The target is a DUF1579 domain-containing protein from Actinomycetota, possibly one domain of it: MIRVRRPAALKRLEAFIGEWTLEATFSGAEPGRAVFEWMIDGQYLLERSTLPGAPTSVAIVSVDPSGKSYTEHYFDSRGVARVYRMTFANGDWTLLRDSPDFTPLDFWQRYRGRFSRDGKVINGAWETSADGSRWEHDFNLTYTKLDRP

The starting binder is a nanobody, numbered sequentially along its chain: DVQLVESGGGLVHPGGSLRLSCAASGRTSSVNAYGWFRQAPGKDREFVAAIQWRSGSTYYADSVQGRFTISRDNDKNSVYLQMNSLKPEDTAVYYCAAAYSWLDRDLDAGYNYWGRGTQVTVSS

Predicted structure:
Amino acid sequence: MIRVRRPAALKRLEAFIGEWTLEATFSGAEPGRAVFEWMIDGQYLLERSTLPGAPTSVAIVSVDPSGKSYTEHYFDSRGVARVYRMTFANGDWTLLRDSPDFTPLDFWQRYRGRFSRDGKVINGAWETSADGSRWEHDFNLTYTKLDRP
Amino acid sequence: DVQLVESGGGLVHPGGSLRLSCAASGRTSSVNAYGWFRQAPGKDREFVAAIQWRSGSTYYADSVQGRFTISRDNDKNSVYLQMNSLKPEDTAVYYCAAAYSWLDRDLDAGYNYWGRGTQVTVSS
Repeated sequence: MIRVRRPAALKRLEAFIGEWTLEATFSGAEPGRAVFEWMIDGQYLLERSTLPGAPTSVAIVSVDPSGKSYTEHYFDSRGVARVYRMTFANGDWTLLRDSPDFTPLDFWQRYRGRFSRDGKVINGAWETSADGSRWEHDFNLTYTKLDRP
Repeated sequence: DVQLVESGGGLVHPGGSLRLSCAASGRTSSVNAYGWFRQAPGKDREFVAAIQWRSGSTYYADSVQGRFTISRDNDKNSVYLQMNSLKPEDTAVYYCAAAYSWLDRDLDAGYNYWGRGTQVTVSS
């Protein structure tokens, strides 16, 4: 008998589930949209995203073997694929690209977001670094949750 | 909604210099990256240099590092490429490009807007 395990780290991702509007520094008056949903019997988190000025994208999140961190696989309409190391704890969400993946790594990339107390807003920004020590702001990216069943 | 106009191309002998200009107009307030790309006949368009608009940080392809310098003039919404020690292999059409994001500064696909290009020919 094979038992399917859902560790606590996977259950914590429930905070993402639902529909969100996206607003970036560059996204004028027309907001984007992100939908987070469970896939493959609740073992992975799927994000589907659209945003004016950015490629349409899909991301898939899995729990790392440690049970304490996550990996995000990202794919977009340009044919770009990326792998991010992800943390999510105490309302803090971080995506970090600091190693080669499907493209050479010439500079580091990071998203840092913070959930509001009611879980309805994620305030964050994308940043880059040449060497991982000094980070430069690129653009803000805010998720605002829609009230949906 | 961003227009980019390149100028300054021309014919130059090997070892010479040229300065390209790119004037940006329209909805430029959201642009955070400008780049130069080039395309030689029969070749893919390749990255040359980029500048982050808000910080002034720069990034160069290995093939031009130390010979080319990208710079900006915020007041004129203009970007420049100073090309020194030019070689025959630098012969190409040079394109200015603009992007909302610095994340994909070295990728052709990362740029939202493109100029028409200016020809640079390095020949004896």

The site spans target strands bearing Arg82, Gln109, Trp126, Thr128 and Glu136 through Phe139, and loops bearing Phe26, Gly53, Arg78, Asp106 and Phe107. The nanobody's CDR3 supplies most of the contacts, with CDR1 and CDR2 alongside. All structures and binding outcomes here are predictions from modelled interfaces, not measurements.

Trial 1 applies S55R + D104Q to the starting design, the first running best, and predicted binding is greatly reduced. The binder's Asp104 had formed salt bridges with the target's Arg78 and Arg82, while Ser55 only grazed target Glu136. Glutamine gives up that charge pairing and arginine adds bulk, but the variant has no reliable pose to show which matters.

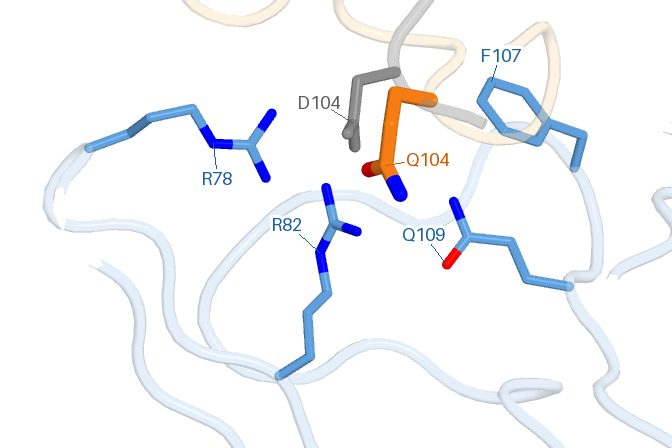
D104Q, laid onto the earlier pose near target Arg78 and Arg82, with the old side chain gray, the new one orange and target residues blue. In every panel, a dashed line is a polar contact in that particular model; the text follows the consensus of the predictions, so the two can differ.

In trial 2, N32R + G110M, predicted affinity falls sharply. Asn32 in CDR1 had hydrogen bonded to the target's Asp138, and Gly110 in CDR3 lay just within reach of target Arg78. Both replacements are much longer and may not fit, though the model cannot place this variant with confidence.

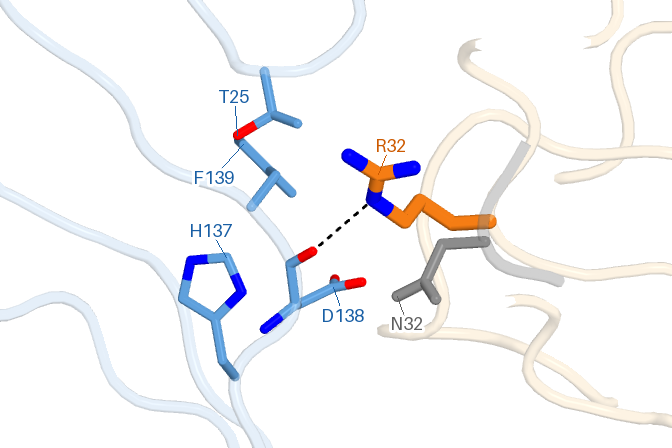
N32R near target His137, Asp138 and Phe139.

Trial 3, W102F + L103F, is expected to hurt. Both CDR3 positions keep their backbone hydrogen bonds, but Phe102 loses tryptophan's contact with the target's Thr128, and Phe103 loses leucine's contacts with target Trp126 and Phe139. The binder's Ser101 also stops bonding to target Asp138. The rings appear to fit this patch less well than the original pair.

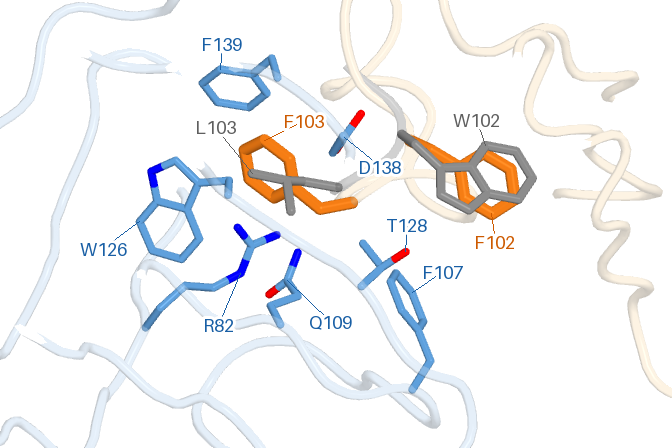
W102F + L103F near target Gln109, Trp126, Thr128 and Phe139.

With S101K + R105K in trial 4, the modelled interface deteriorates severely. The binder's Ser101 had bonded to target Asp138 and rested against Phe139, while Arg105 lay against target Phe107 and bonded to Thr128. A long, charged lysine may suit the serine's niche poorly, but no dependable pose emerges to test that idea.

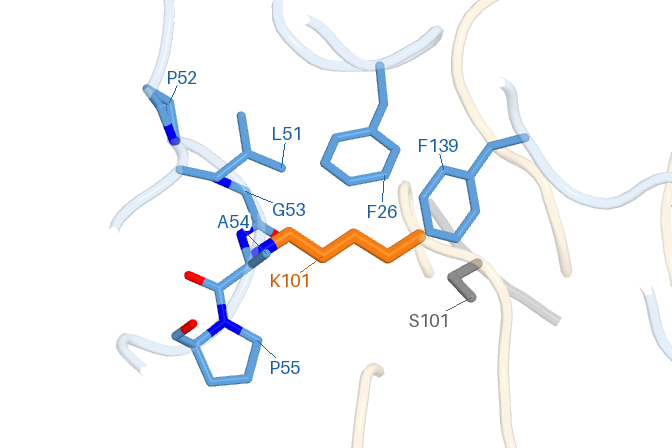
S101K, laid onto the earlier pose near target Phe26, Pro55 and Phe139.

Trial 5 brings W102F + G110S, and predicted binding is improved. Phe102 again gives up contact with the target's Thr128 while keeping its backbone bond to Asp138. Ser110 gains a hydrogen bond to target Arg78, which glycine hardly reached. That bond is a plausible source of the gain, although neither mutation is tested alone. Both are carried into the new running best.

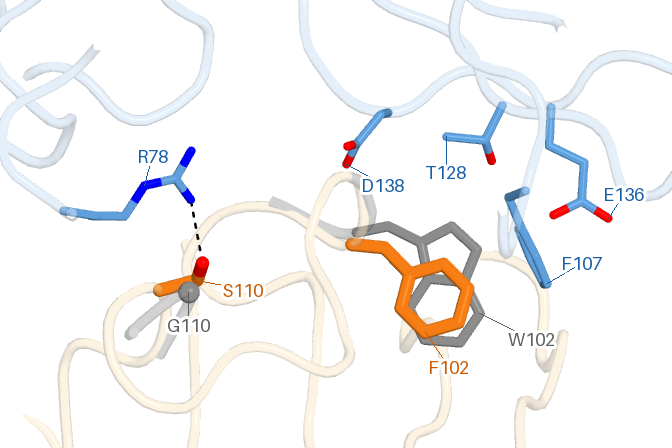
W102F + G110S near target Arg78, Thr128 and Asp138.

N32Q, in trial 6, is predicted to be harmful. The binder's asparagine bonded to target Asp138, whereas glutamine, one carbon longer, bonds to that residue's backbone. The binder's Arg54 loses its own bond to the same backbone. With the amide chemistry unchanged, reach seems to be what matters.

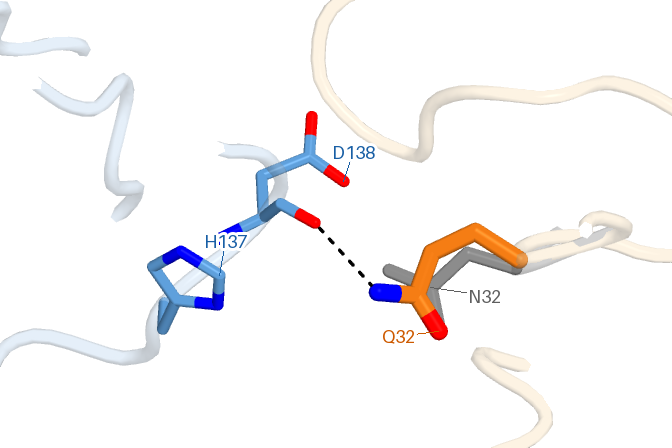
N32Q beside target His137 and Asp138.

Predicted affinity falls steeply in trial 7, R105L + N112D. In the running best, Arg105 lies against the target's Phe107 and Asn112 just brushes target Gly53. The pair removes a positive charge from CDR3 and adds a negative one. The resulting pose is too uncertain for contacts to explain the loss.

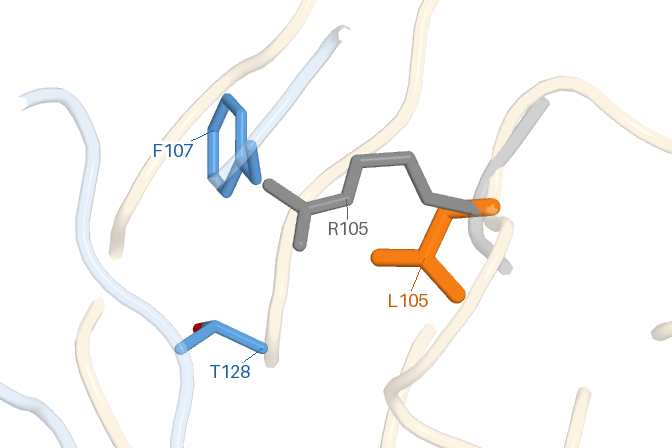
R105L, laid onto the earlier pose near target Phe107 and Thr128.

Trial 8, F102Y + D104G, is expected to hurt badly. Tyr102 keeps the backbone bond to target Asp138, but Gly104 abandons the salt bridges with target Arg78 and Arg82. The pose shifts, and the binder's Leu103 loses its backbone bond to target Gln109. Removing the side chain at 104 probably costs an anchor and loosens the loop, though the tyrosine may contribute.

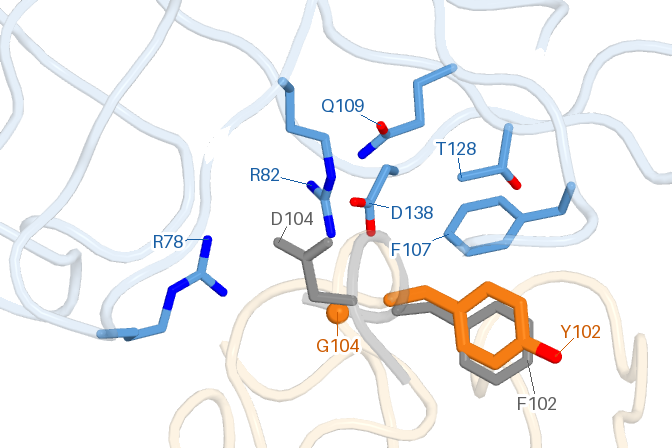
F102Y + D104G near target Arg78, Arg82, Gln109 and Asp138.

For Y100V in trial 9, predicted binding is strongly reduced. The binder's tyrosine spanned target Phe26 and Gly53, and the shorter valine reaches only Phe26. In CDR2, Arg54 loses its bond to the target's Asp138 backbone and Tyr59 loses its hold on target Asp106. The large ring may therefore help seat the whole nanobody.

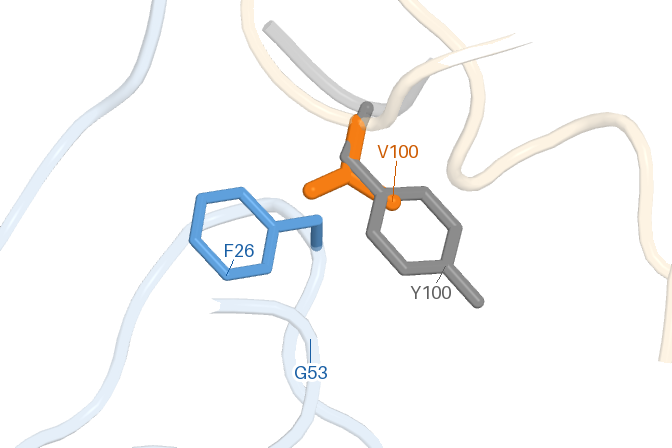
Y100V beside target Phe26 and Gly53.

The modelled interface also deteriorates markedly in trial 10, Y100L + R105K. Leu100 touches both target Phe26 and Gly53, and Lys105 adds a salt bridge to target Asp106 while staying against Phe107. Yet the binder's Tyr59 again loses its contacts with that aspartate. The shared pattern with valine suggests that an aliphatic side chain cannot replace the ring at 100, although lysine could also be competing with Tyr59.

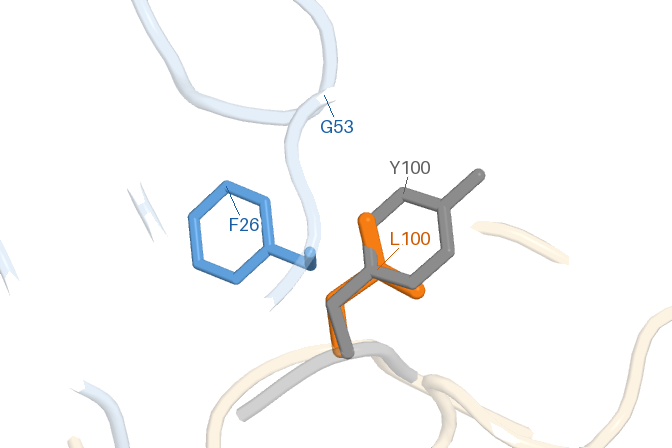
Y100L beside target Phe26 and Gly53.

Trial 11, S101F + L103F, leaves predicted binding essentially unchanged. Phe101 trades serine's bond to target Asp138 for wider contact with target Phe26, Ala54 and Pro55. Phe103 adds contacts with target Phe107, Thr128 and Phe139 but drops the backbone bond to Gln109. Extra nonpolar contact seems to offset the lost hydrogen bonds, and the running best stays as it is.

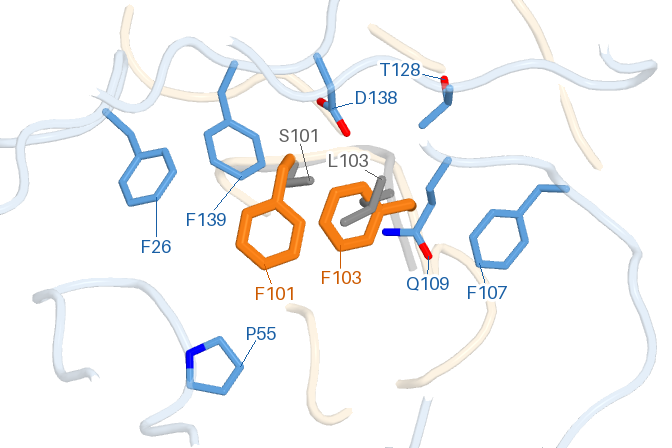
S101F + L103F among target Phe26, Pro55, Phe107, Gln109 and Phe139.

In trial 12, Y59L + N112H is predicted to be very harmful. Leu59 still lies against the target's Asp106 and Phe107 but has no hydroxyl to bond with the aspartate. His112 gains a bond to the backbone of target Gly53. Losing the tyrosine may outweigh that gain, but these modest contact changes do not fully explain so large a drop.

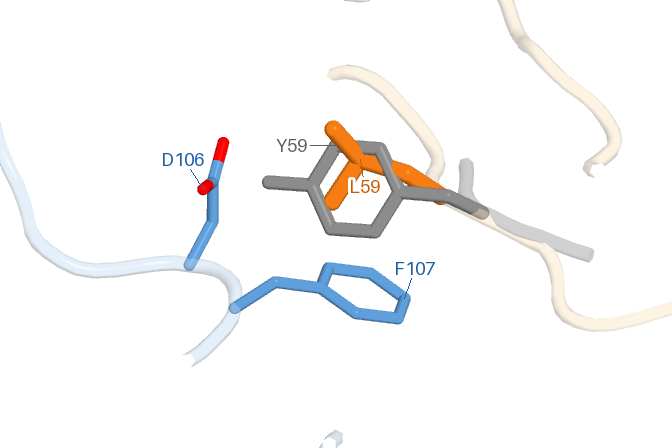
Y59L beside target Asp106 and Phe107.

With A109V in trial 13, predicted affinity rises. Like alanine, the binder's valine rests against target Arg78, but it offers more nonpolar surface. Elsewhere, the binder's Gln52 gains a bond to target Thr128, its Ser55 settles against target Glu136, and its Asp106 no longer sits close to the like-charged Asp106 of the target. A small adjustment in seating may explain the benefit. Val109 joins the running best.

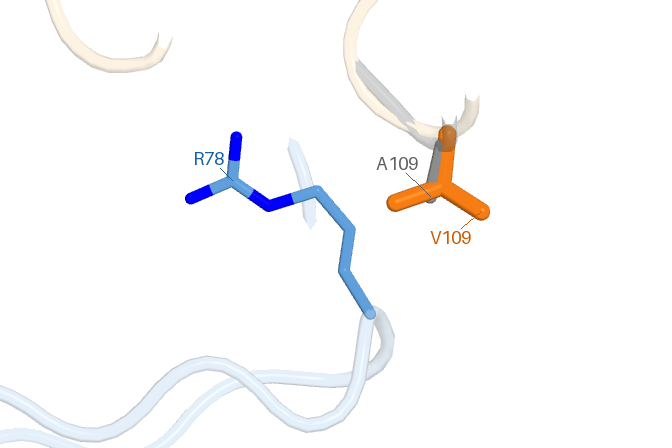
A109V beside target Arg78.

Trial 14 introduces Q52K + L103F, and predicted binding is greatly reduced. Lys52 exchanges the bond to target Thr128 for a salt bridge with Glu136, while Phe103 loses contact with target Phe139 and the backbone bond to Gln109. The binder's Ser30 leaves target Phe26, its Asn32 and Arg54 lose their bonds to target Asp138, and the two Asp106 residues draw close again. The new salt bridge apparently cannot repay such widespread disruption.

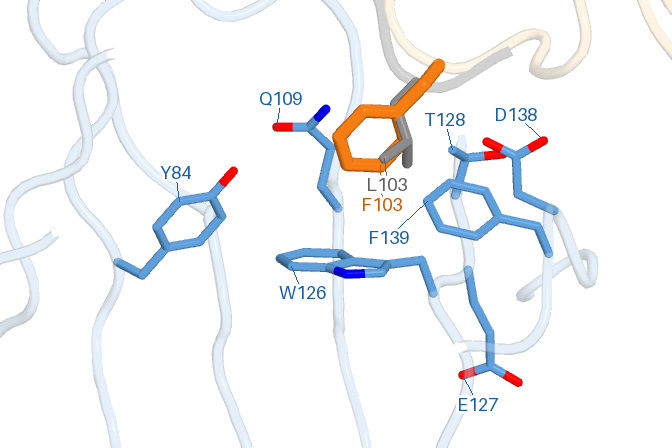
L103F near target Gln109, Trp126, Thr128 and Phe139.

S30I + R105Y, in trial 15, is expected to help. Ile30 keeps serine's contact with target Phe26, now with a hydrophobic side chain. Tyr105 stays against target Phe107, as arginine did, and also touches and hydrogen bonds to target Asp106. The binder's Phe102 now meets target Phe107 too. This aromatic cluster may compensate for CDR2 hydrogen bonds lost at target Glu136 and His137, though the mutations' shares cannot be separated. Both enter the running best.

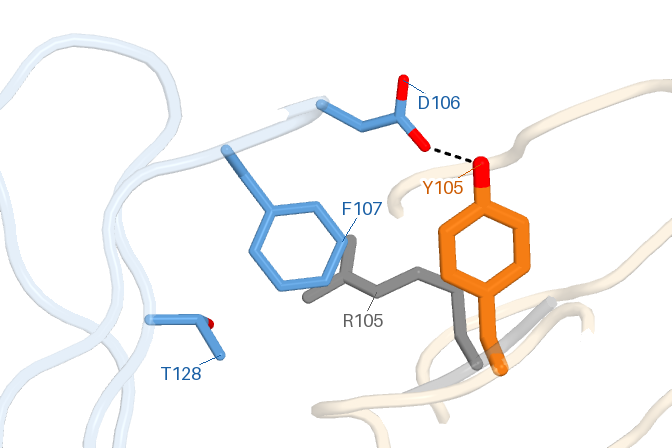
R105Y near target Asp106, Phe107 and Thr128.

Trial 16, R54K + D104N, is predicted to be harmless but no real gain. Lys54 bonds to target His137 and the Asp138 backbone, which arginine by now only skims. Asn104 loses the salt bridges but stays against target Arg78, touches Val80 and bonds to Arg82. A neutral residue of aspartate's size thus seems tolerable, at least alongside Lys54. Neither mutation is kept.

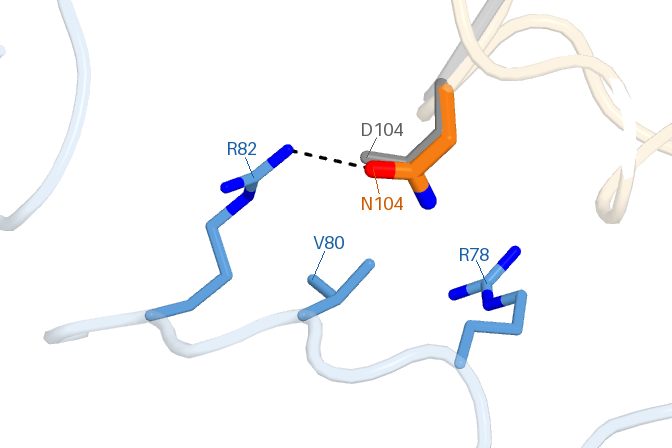
D104N near target Arg78, Val80 and Arg82.

The overall best comes from trial 15 and carries S30I + W102F + R105Y + A109V + G110S. Its predicted binding is greatly improved over the start, and its interface is modelled with confidence: DVQLVESGGGLVHPGGSLRLSCAASGRTSIVNAYGWFRQAPGKDREFVAAIQWRSGSTYYADSVQGRFTISRDNDKNSVYLQMNSLKPEDTAVYYCAAAYSFLDYDLDVSYNYWGRGTQVTVSS

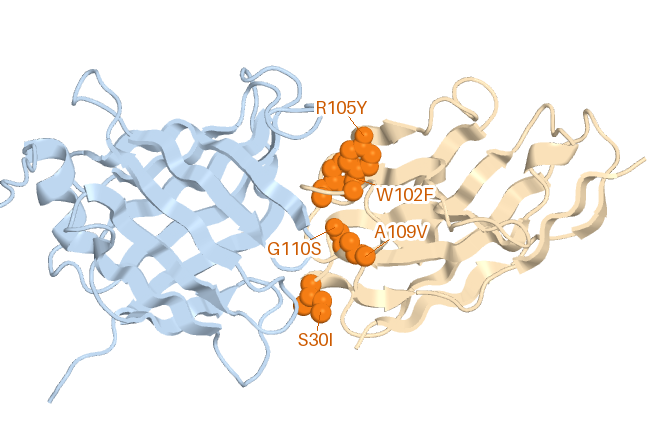
The whole final complex, with the target pale blue, the binder pale orange and side chains that differ from the start as orange spheres.

Against this target, the predictions favor a CDR3 that combines aromatic contact with short polar side chains. Binder position 100 wants tyrosine across the target's Phe26 and Gly53, and isoleucine at 30 is compatible with the same patch. Around target Asp106 and Phe107, the best design uses Tyr59, Phe102 and Tyr105. Target Asp138 is met by the binder's Asn32, Ser101 and the backbone at 102, while Leu103 fits against target Gln109 and Trp126. Facing target Arg78 and Arg82, the predictions favor aspartate at 104, or possibly asparagine, supported by valine at 109 and a small hydrogen-bonding serine at 110.

They argue most directly against valine at 100 and a longer amide at 32. Paired mutations also counsel against glycine at 104, leucine at 59 or 100, and long cationic side chains at 32, 52, 55 or 101, while phenylalanine at 103 never features in a predicted gain. A new salt bridge is worth little in these models if the surrounding contacts are lost.